Scientist: The starting design is a 77-residue minibinder against TsaE, a bacterial tRNA threonylcarbamoyladenosine biosynthesis protein.

Target: MQLRTSSVDATRALAAALAELVRGGDLLVLAGDLGAGKTAFTQGLGAALGVEGPITSPTFTLARQYDGTRLRLHHLDVYRFDATAEVLDVGLAELLDDDRAVTVIEWGDAILPALPRNLLEVRFTLGEGDDDRDIVLRPIGDSWAARRRALATALDPWSVDGGAIGGAGC

Starting binder: MTLEEYKRKFNLDIDPKALSLEEALPLFERAMEYWFLLKASGDPRDEDEKDRVQDQAQALFRQMARAAKELKERGQQ

Folding the sequences together gives this model.
């Protein structure tokens, strides 16, 4: 699913729309270059989950937990993970087992083989304009596959029809 | 280790549930490295192997988390 935003506010609004389909126990993996929109996306998601106050990148703590009125948010940044011991120290397996939370891992593609196969991958790339972002959603696993049509409907305002061209006739 | 060396040496028959934390940790790190080498090669003939390596990495990660928790509960950390 290919999407595009033209501002930070649009990226936050996209995340808020996606939040309506997020459930407890869900895992989101955010991939893409520094400044590509991962933290803005997390801020929009957290606000829609009812998190009050600022959501900031967990630069030195590696993980932060926020209580939202709808769901708890576990926000991780694994950019600086150099060794498996850091993954165990942050208690990732326990965070992933929290049925009342959604876990968002910035740079989570760096540890993808360790993660469950039931996740939503969100990949950010810089677009042509300074504020433009290209966003690719990849639902992985049965739970997210079951939500694919609802995701397409909810995120239609930001949709780019790039993945469907030429493939429909087979 | 190189991709060729991993393809020759990597053992998928290990049962992670039987491993201590000390035993599982180096196996997990090798599985992570091998998976990323398979991904980087992009050879579609390796997709089944990449899936099996990912399954092993996940099982090792879960076992390490269980083993670490057990050590903490027994006060042996």
């Amino acid at each position: 699913m290919q999407l595009r935003t033209s501002s930070v506010d649009a990226t936050r609004a996209l995340a808020a729309a996606l939040a309506e389909l997020v459930r407890g126990g869900d895992l989101l993996v955010l991939a893409g270059d520094l400044g590509a929109g991962k933290t803005a996306f997390t801020q929009g998601l957290g606000a829609a989950l009812g998190v009050e106050g600022p959501i900031t990148s967990p630069t030195f703590t590696l993980a932060r937990q926020y209580d939202g009125t709808r769901l708890r948010l576990h926000h991780l940044d694994v950019y600086r993970f150099d060794a498996t011991a850091e993954v165990l120290d942050v208690g990732l397996a326990e965070l992933l087992d929290d049925d009342r939370a959604v876990t968002v891992i910035e740079w989570g593609d760096a540890i993808l083989p360790a993660l469950p196969r039931n996740l939503l991958e969100v990949r950010f790339t810089l677009g042509e304009g300074d504020d433009d972002r290209d966003i690719v959603l990849r639902p992985i696993g049965d739970s997210w596959a079951a939500r694919r049509r609802a995701l397409a409907t909810a995120l239609d305002p930001w949709s780019v029809d790039g993945g469907a061209i030429g493939g429909a006739g087979c | 280790m190189t991709l060729e060396e991993y393809k020759r040496k990597f053992n998928l028959d290990i049962d992670p549930k039987a491993l201590s934390l000390e035993e599982a940790l180096p196996l997990f790190e090798r599985a992570m490295e091998y998976w990323f080498l398979l991904k980087a090669s992009g050879d579609p003939r390796d997709e089944d192997e990449k899936d099996r390596v990912q399954d092993q990495a996940q099982a090792l990660f879960r076992q390490m988390a269980r083993a670490a928790k057990e050590l903490k509960e027994r006060g042996q950390q």

How does it sit?

Colleague: Its second and third helices cover a largely nonpolar target patch around T84, V87 and L112 to L115. Alongside, binder D51 and D55 form salt bridges with target R117. All structures and binding outcomes here are computed, not measured.

Scientist: Which binds more tightly, the E29A+D55P variant or the starting design?

Colleague: The starting design, by a wide predicted margin. The variant has no reliable placement on the target. Binder E29 gives up the group that hydrogen-bonds to target T84, and D55 the charge that pairs with target R117. Proline may also disrupt the third helix.

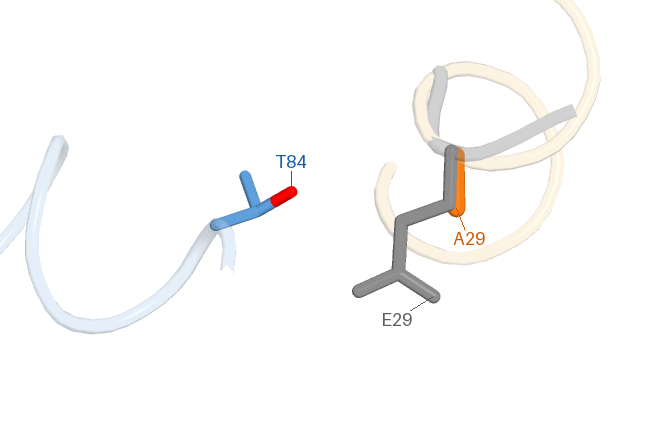
E29A beside target T84, overlaid on the earlier pose, with the old side chain gray, the new one orange and target residues blue. The close-ups each come from a single predicted structure, whose polar contacts are dashed; some don't hold up in repeat predictions, and the text doesn't count them.

Scientist: Would L21F+L25K+A57M+R62D hurt the binder's grip?

Colleague: Yes, predicted binding is far weaker, with no clear bound arrangement. Lysine puts a charge where binder L25 rests on target T84, methionine may crowd target P113, and R62D turns a salt bridge with target D97 into possible repulsion. Any of these could contribute.

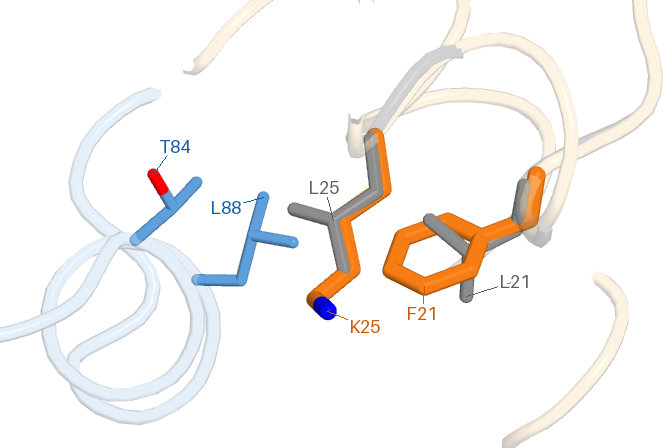
L25K and L21F near target T84 and L88, overlaid on the earlier pose.

Scientist: If we make A57S+F61V, do we lose affinity?

Colleague: No, we are predicted to gain it, and this becomes the current lead. Binder S57 stays against target P113 and adds a hydrogen bond to its backbone. V61 keeps target V87 and A114 but gives up L88, L92 and A93. Binder Q54 gains hydrogen bonds to the target backbone at L112 and L115, while Q58 loses its bond there. A smaller residue at 61 may let the helix settle better, though neither edit is tested alone.

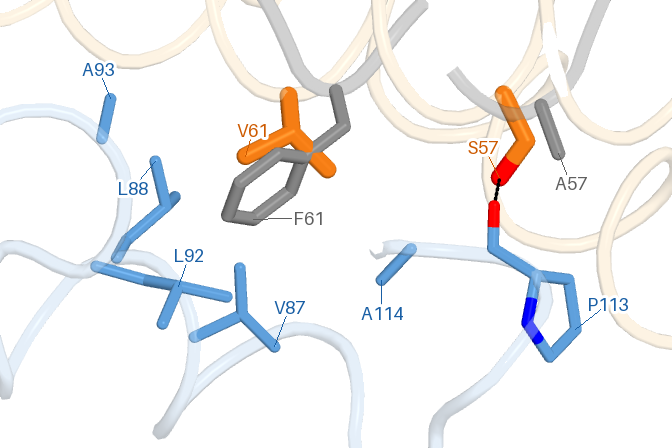
F61V and A57S with target V87, L88, L92, A93, P113 and A114.

Scientist: Would you expect W35Y+D51R+Q58A+G75R to destabilise the complex?

Colleague: Yes, it is predicted to be far less stable, and its geometry is uncertain. D51R sets a positive charge against target R117, replacing a salt bridge. Q58A trims a side chain lying along target A114 to P116, and W35Y shrinks the ring over target L112 and P113. Repulsion and poorer packing are both plausible.

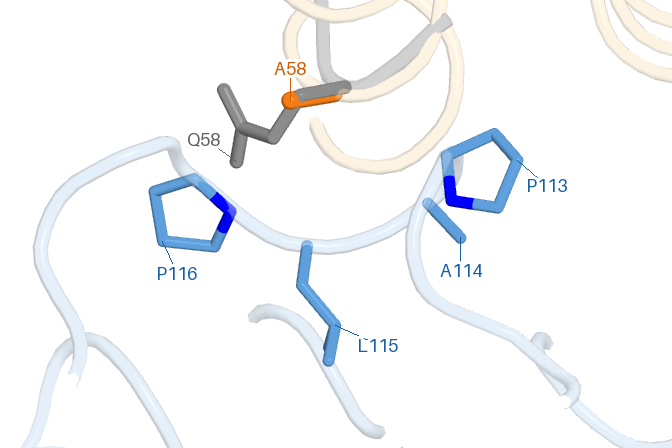
Q58A beside target P113, A114, L115 and P116.

Scientist: Is binding lower or higher after L21F+E29L?

Colleague: Much lower in the prediction, with no dependable pose. Binder E29 both leans on target T84 and hydrogen-bonds to it, and leucine cannot supply that bond. Binder L21 only grazes target L88, but the bulkier phenylalanine could contribute too.

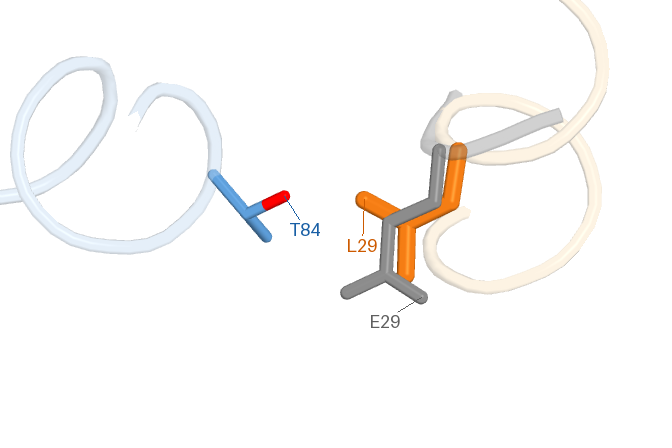
E29L beside target T84, overlaid on the earlier pose.

Scientist: Compare F28E+E29Y with the current lead: which binds more tightly?

Colleague: The lead is predicted to, by far, and the variant cannot be placed with confidence. Binder F28 covers target T84 and A114, where burying a glutamate would probably be costly. Tyrosine at 29 may also fail to reproduce the hydrogen bond to T84.

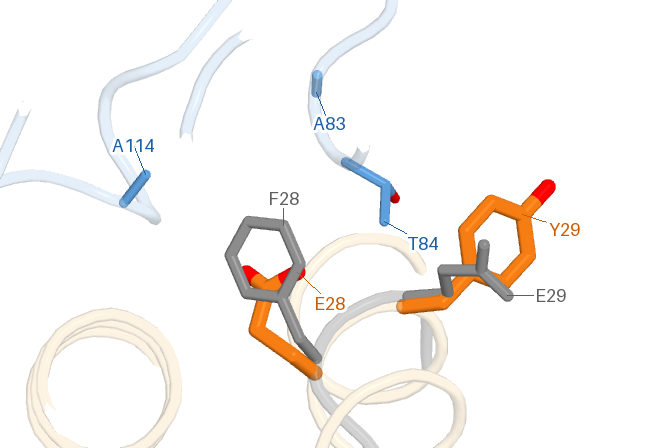
F28E and E29Y near target A83, T84 and A114, overlaid on the earlier pose.

Scientist: Would Y34F+Q58W weaken the binder's hold?

Colleague: No, it is expected to improve it, and both edits join the lead. Binder W58 retains target L115 and P116, leaves A114, and reaches A93 and L96. Binder M32 picks up target A114, while S57 loses its packing against target P113. Position 34 has no lasting contact before or after, so the likelier cause is the broad tryptophan ring covering nonpolar surface.

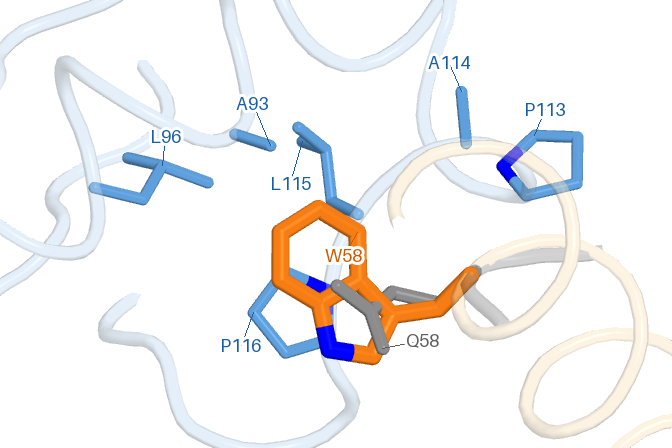
Q58W among target A93, L96 and P113 to P116.

Scientist: Does A18T+L25V+R30M+S57G cost us affinity?

Colleague: No, predicted affinity rises, making this the current lead. Binder V25 sits against target T84, which L25 only brushes in the previous lead. G57 drops the serine's hydrogen bond and hardly reaches target P113, so that bond appears dispensable. Binder F28 gains target A83 and Q54 packs against target L112, though M32 leaves target A114. Positions 18 and 30 stay off the interface. Smaller side chains may allow a snugger fit, but no single edit can take the credit.

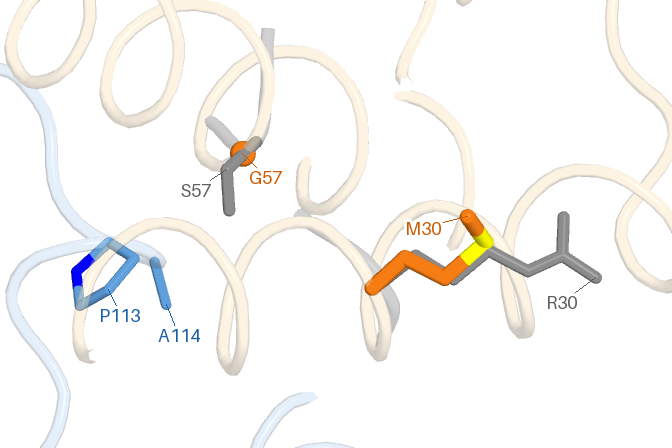
S57G and R30M, with target P113 and A114.

Scientist: Should F28M+G57T make the complex less stable?

Colleague: Yes, modelled stability falls. Binder M28 keeps target T84 but loses A83 and A114, which suggests the flat ring fits better. T57 adds packing against target P113 and A114, while binder Q54 loses its packing against target L112. Filling space at one position need not improve the whole interface.

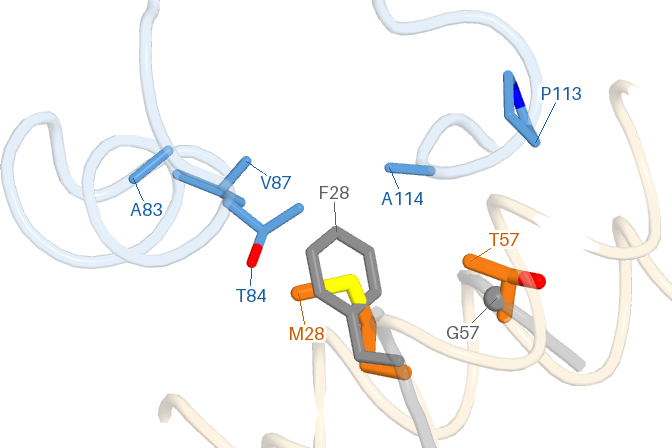
F28M and G57T with target A83, T84, V87, P113 and A114.

Scientist: Does binding go down or up with M30E+E49R+D51R+W58A?

Colleague: Far down, the prediction says. Binder R51 still touches target R117, but like charges now meet, and the salt bridge and backbone hydrogen bond disappear. Binder A58 keeps only target L115, losing A93, L96 and P116. Positions 30 and 49 make no stable contact. A regained salt bridge from binder R62 to target D97 evidently does not compensate.

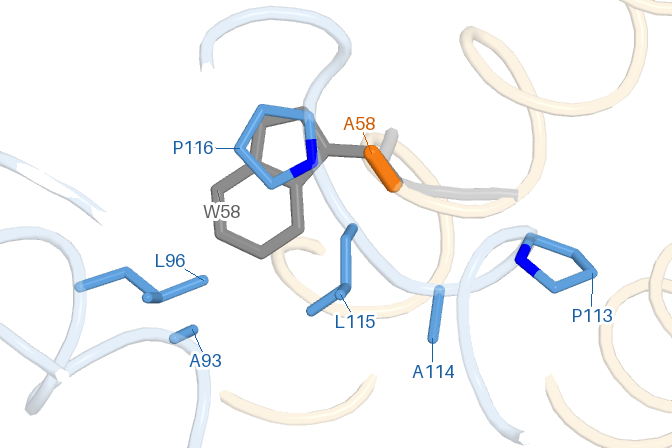
W58A among target A93, L96 and P113 to P116.

Scientist: Between M32L+D55N and the current lead, which is the tighter binder?

Colleague: The lead, by a large computed margin. Binder L32 meets target P113 as methionine does. N55 touches target R117 but, being neutral, cannot form the salt bridge. Binder D51 also loses its backbone hydrogen bond with R117, and F28 slips off target A83. The missing charge is a likely cause, although M32L may share the blame.

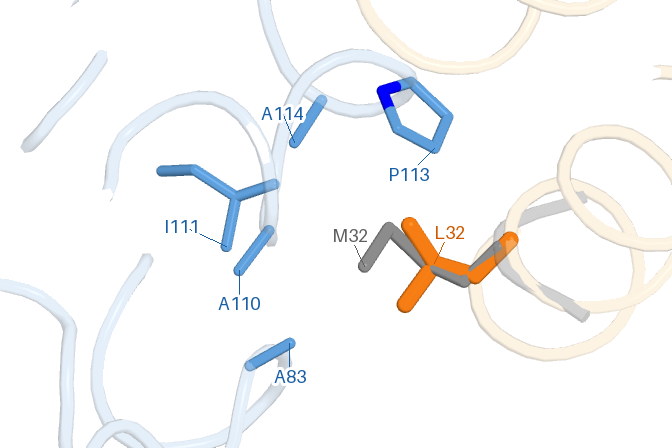
M32L with target A83, A110, I111, P113 and A114.

Scientist: Would A31Y+F36I loosen the grip on the target?

Colleague: Yes, predicted binding weakens greatly. Binder F36 lies against target A110 and P113, whereas I36 holds neither. Y31 loses even alanine's faint contact with P113, and binder Q54 comes off that proline too. Aromatic rings pack well against proline, so being hydrophobic may not be enough at 36.

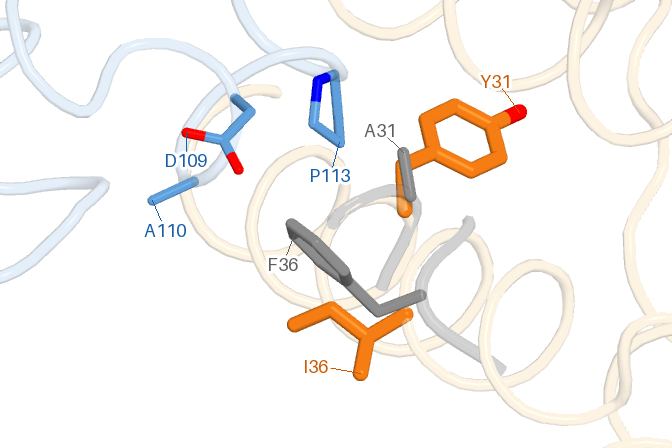
F36I and A31Y near target D109, A110 and P113.

Scientist: If we make D51G+D55V, does affinity drop?

Colleague: Yes, computed affinity falls sharply. Both binder positions lose their salt bridges to target R117 and find no other lasting contact. The binder shifts, and its V25 leaves target T84. This suggests the aspartates help position the whole interface, though glycine and valine may also weaken the helix.

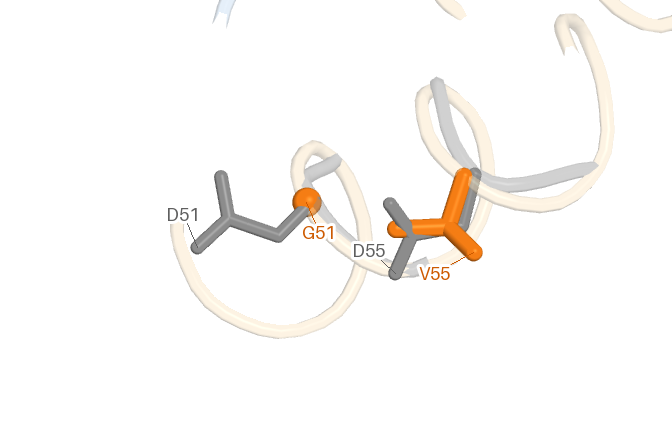
D51G and D55V, with the old binder overlaid on the new pose and no target residue near enough to draw.

Scientist: Would you expect W58Q+V61F to destabilise the complex?

Colleague: Yes, restoring these starting residues is predicted to destabilise it severely. Binder Q58 gains a backbone hydrogen bond with target P113 but lacks tryptophan's reach to target A93 and L96. F61 regains target L88, L92 and A93. Meanwhile, binder V25 and E29 lose packing against target T84, and F28 against target A83. The larger residue at 61 may prop the second helix away, though its effect cannot be separated from losing tryptophan.

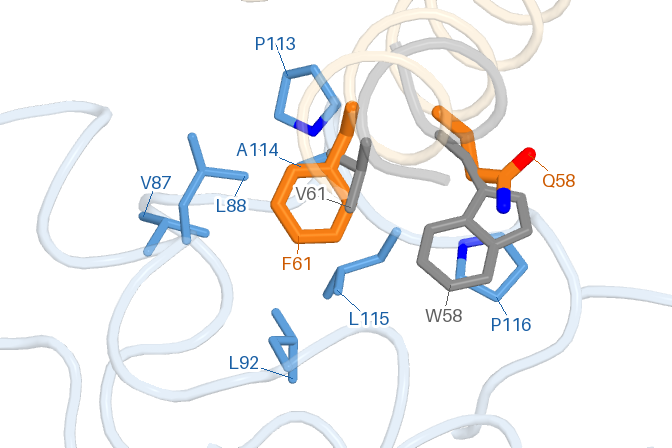
W58Q and V61F with target V87, L88, L92 and P113 to P116.

Scientist: Is binding lower or higher after A31G+Q54E?

Colleague: It is predicted to be far lower, with no trustworthy placement. Binder Q54 hydrogen-bonds to the target backbone at L112 and L115. Its amide can donate to backbone carbonyls, whereas charged glutamate cannot, which could explain the loss. Binder A31 only skims target P113, but glycine there may loosen the helix.

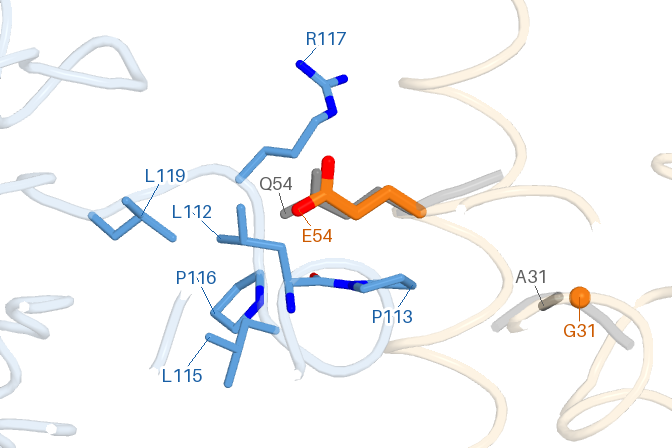
Q54E and A31G near target L112, P113, L115 and R117, overlaid on the earlier pose.

Scientist: Which design comes out best overall?

Colleague: The one carrying A18T+L25V+R30M+Y34F+A57G+Q58W+V61F. It is predicted to bind far better than the start, with a confidently modelled interface.

Its sequence: MTLEEYKRKFNLDIDPKTLSLEEAVPLFEMAMEFWFLLKASGDPRDEDEKDRVQDQGWALVRQMARAAKELKERGQQ

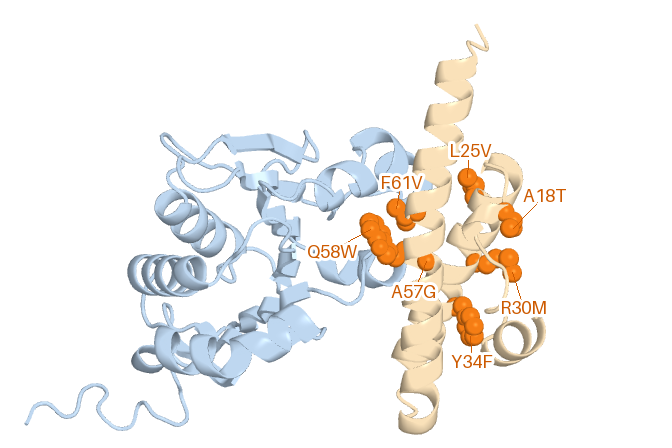
The whole final complex, with the target pale blue, the binder pale orange and side chains that differ from the start as orange spheres.

Scientist: So what does this target want from a binder?

Colleague: The predictions favor acidic residues at binder 51 and 55 facing target R117, and glutamine at 54 bonding to the target backbone. They favor aromatic packing: binder W58 over target A93, L96, L115 and P116, binder F28 over target A83, T84 and A114, and binder W35 and F36 around target P113. Target T84 is best served by binder E29, with a compact valine at 25. Small residues suit binder 57 and 61, here glycine and valine.

They argue against neutralising or reversing the aspartates, putting a charge at binder 28 or 54, replacing E29, removing the rings at 28, 36 or 58, and adding bulk at 57 or 61. Since every variant combines edits, each preference remains an inference.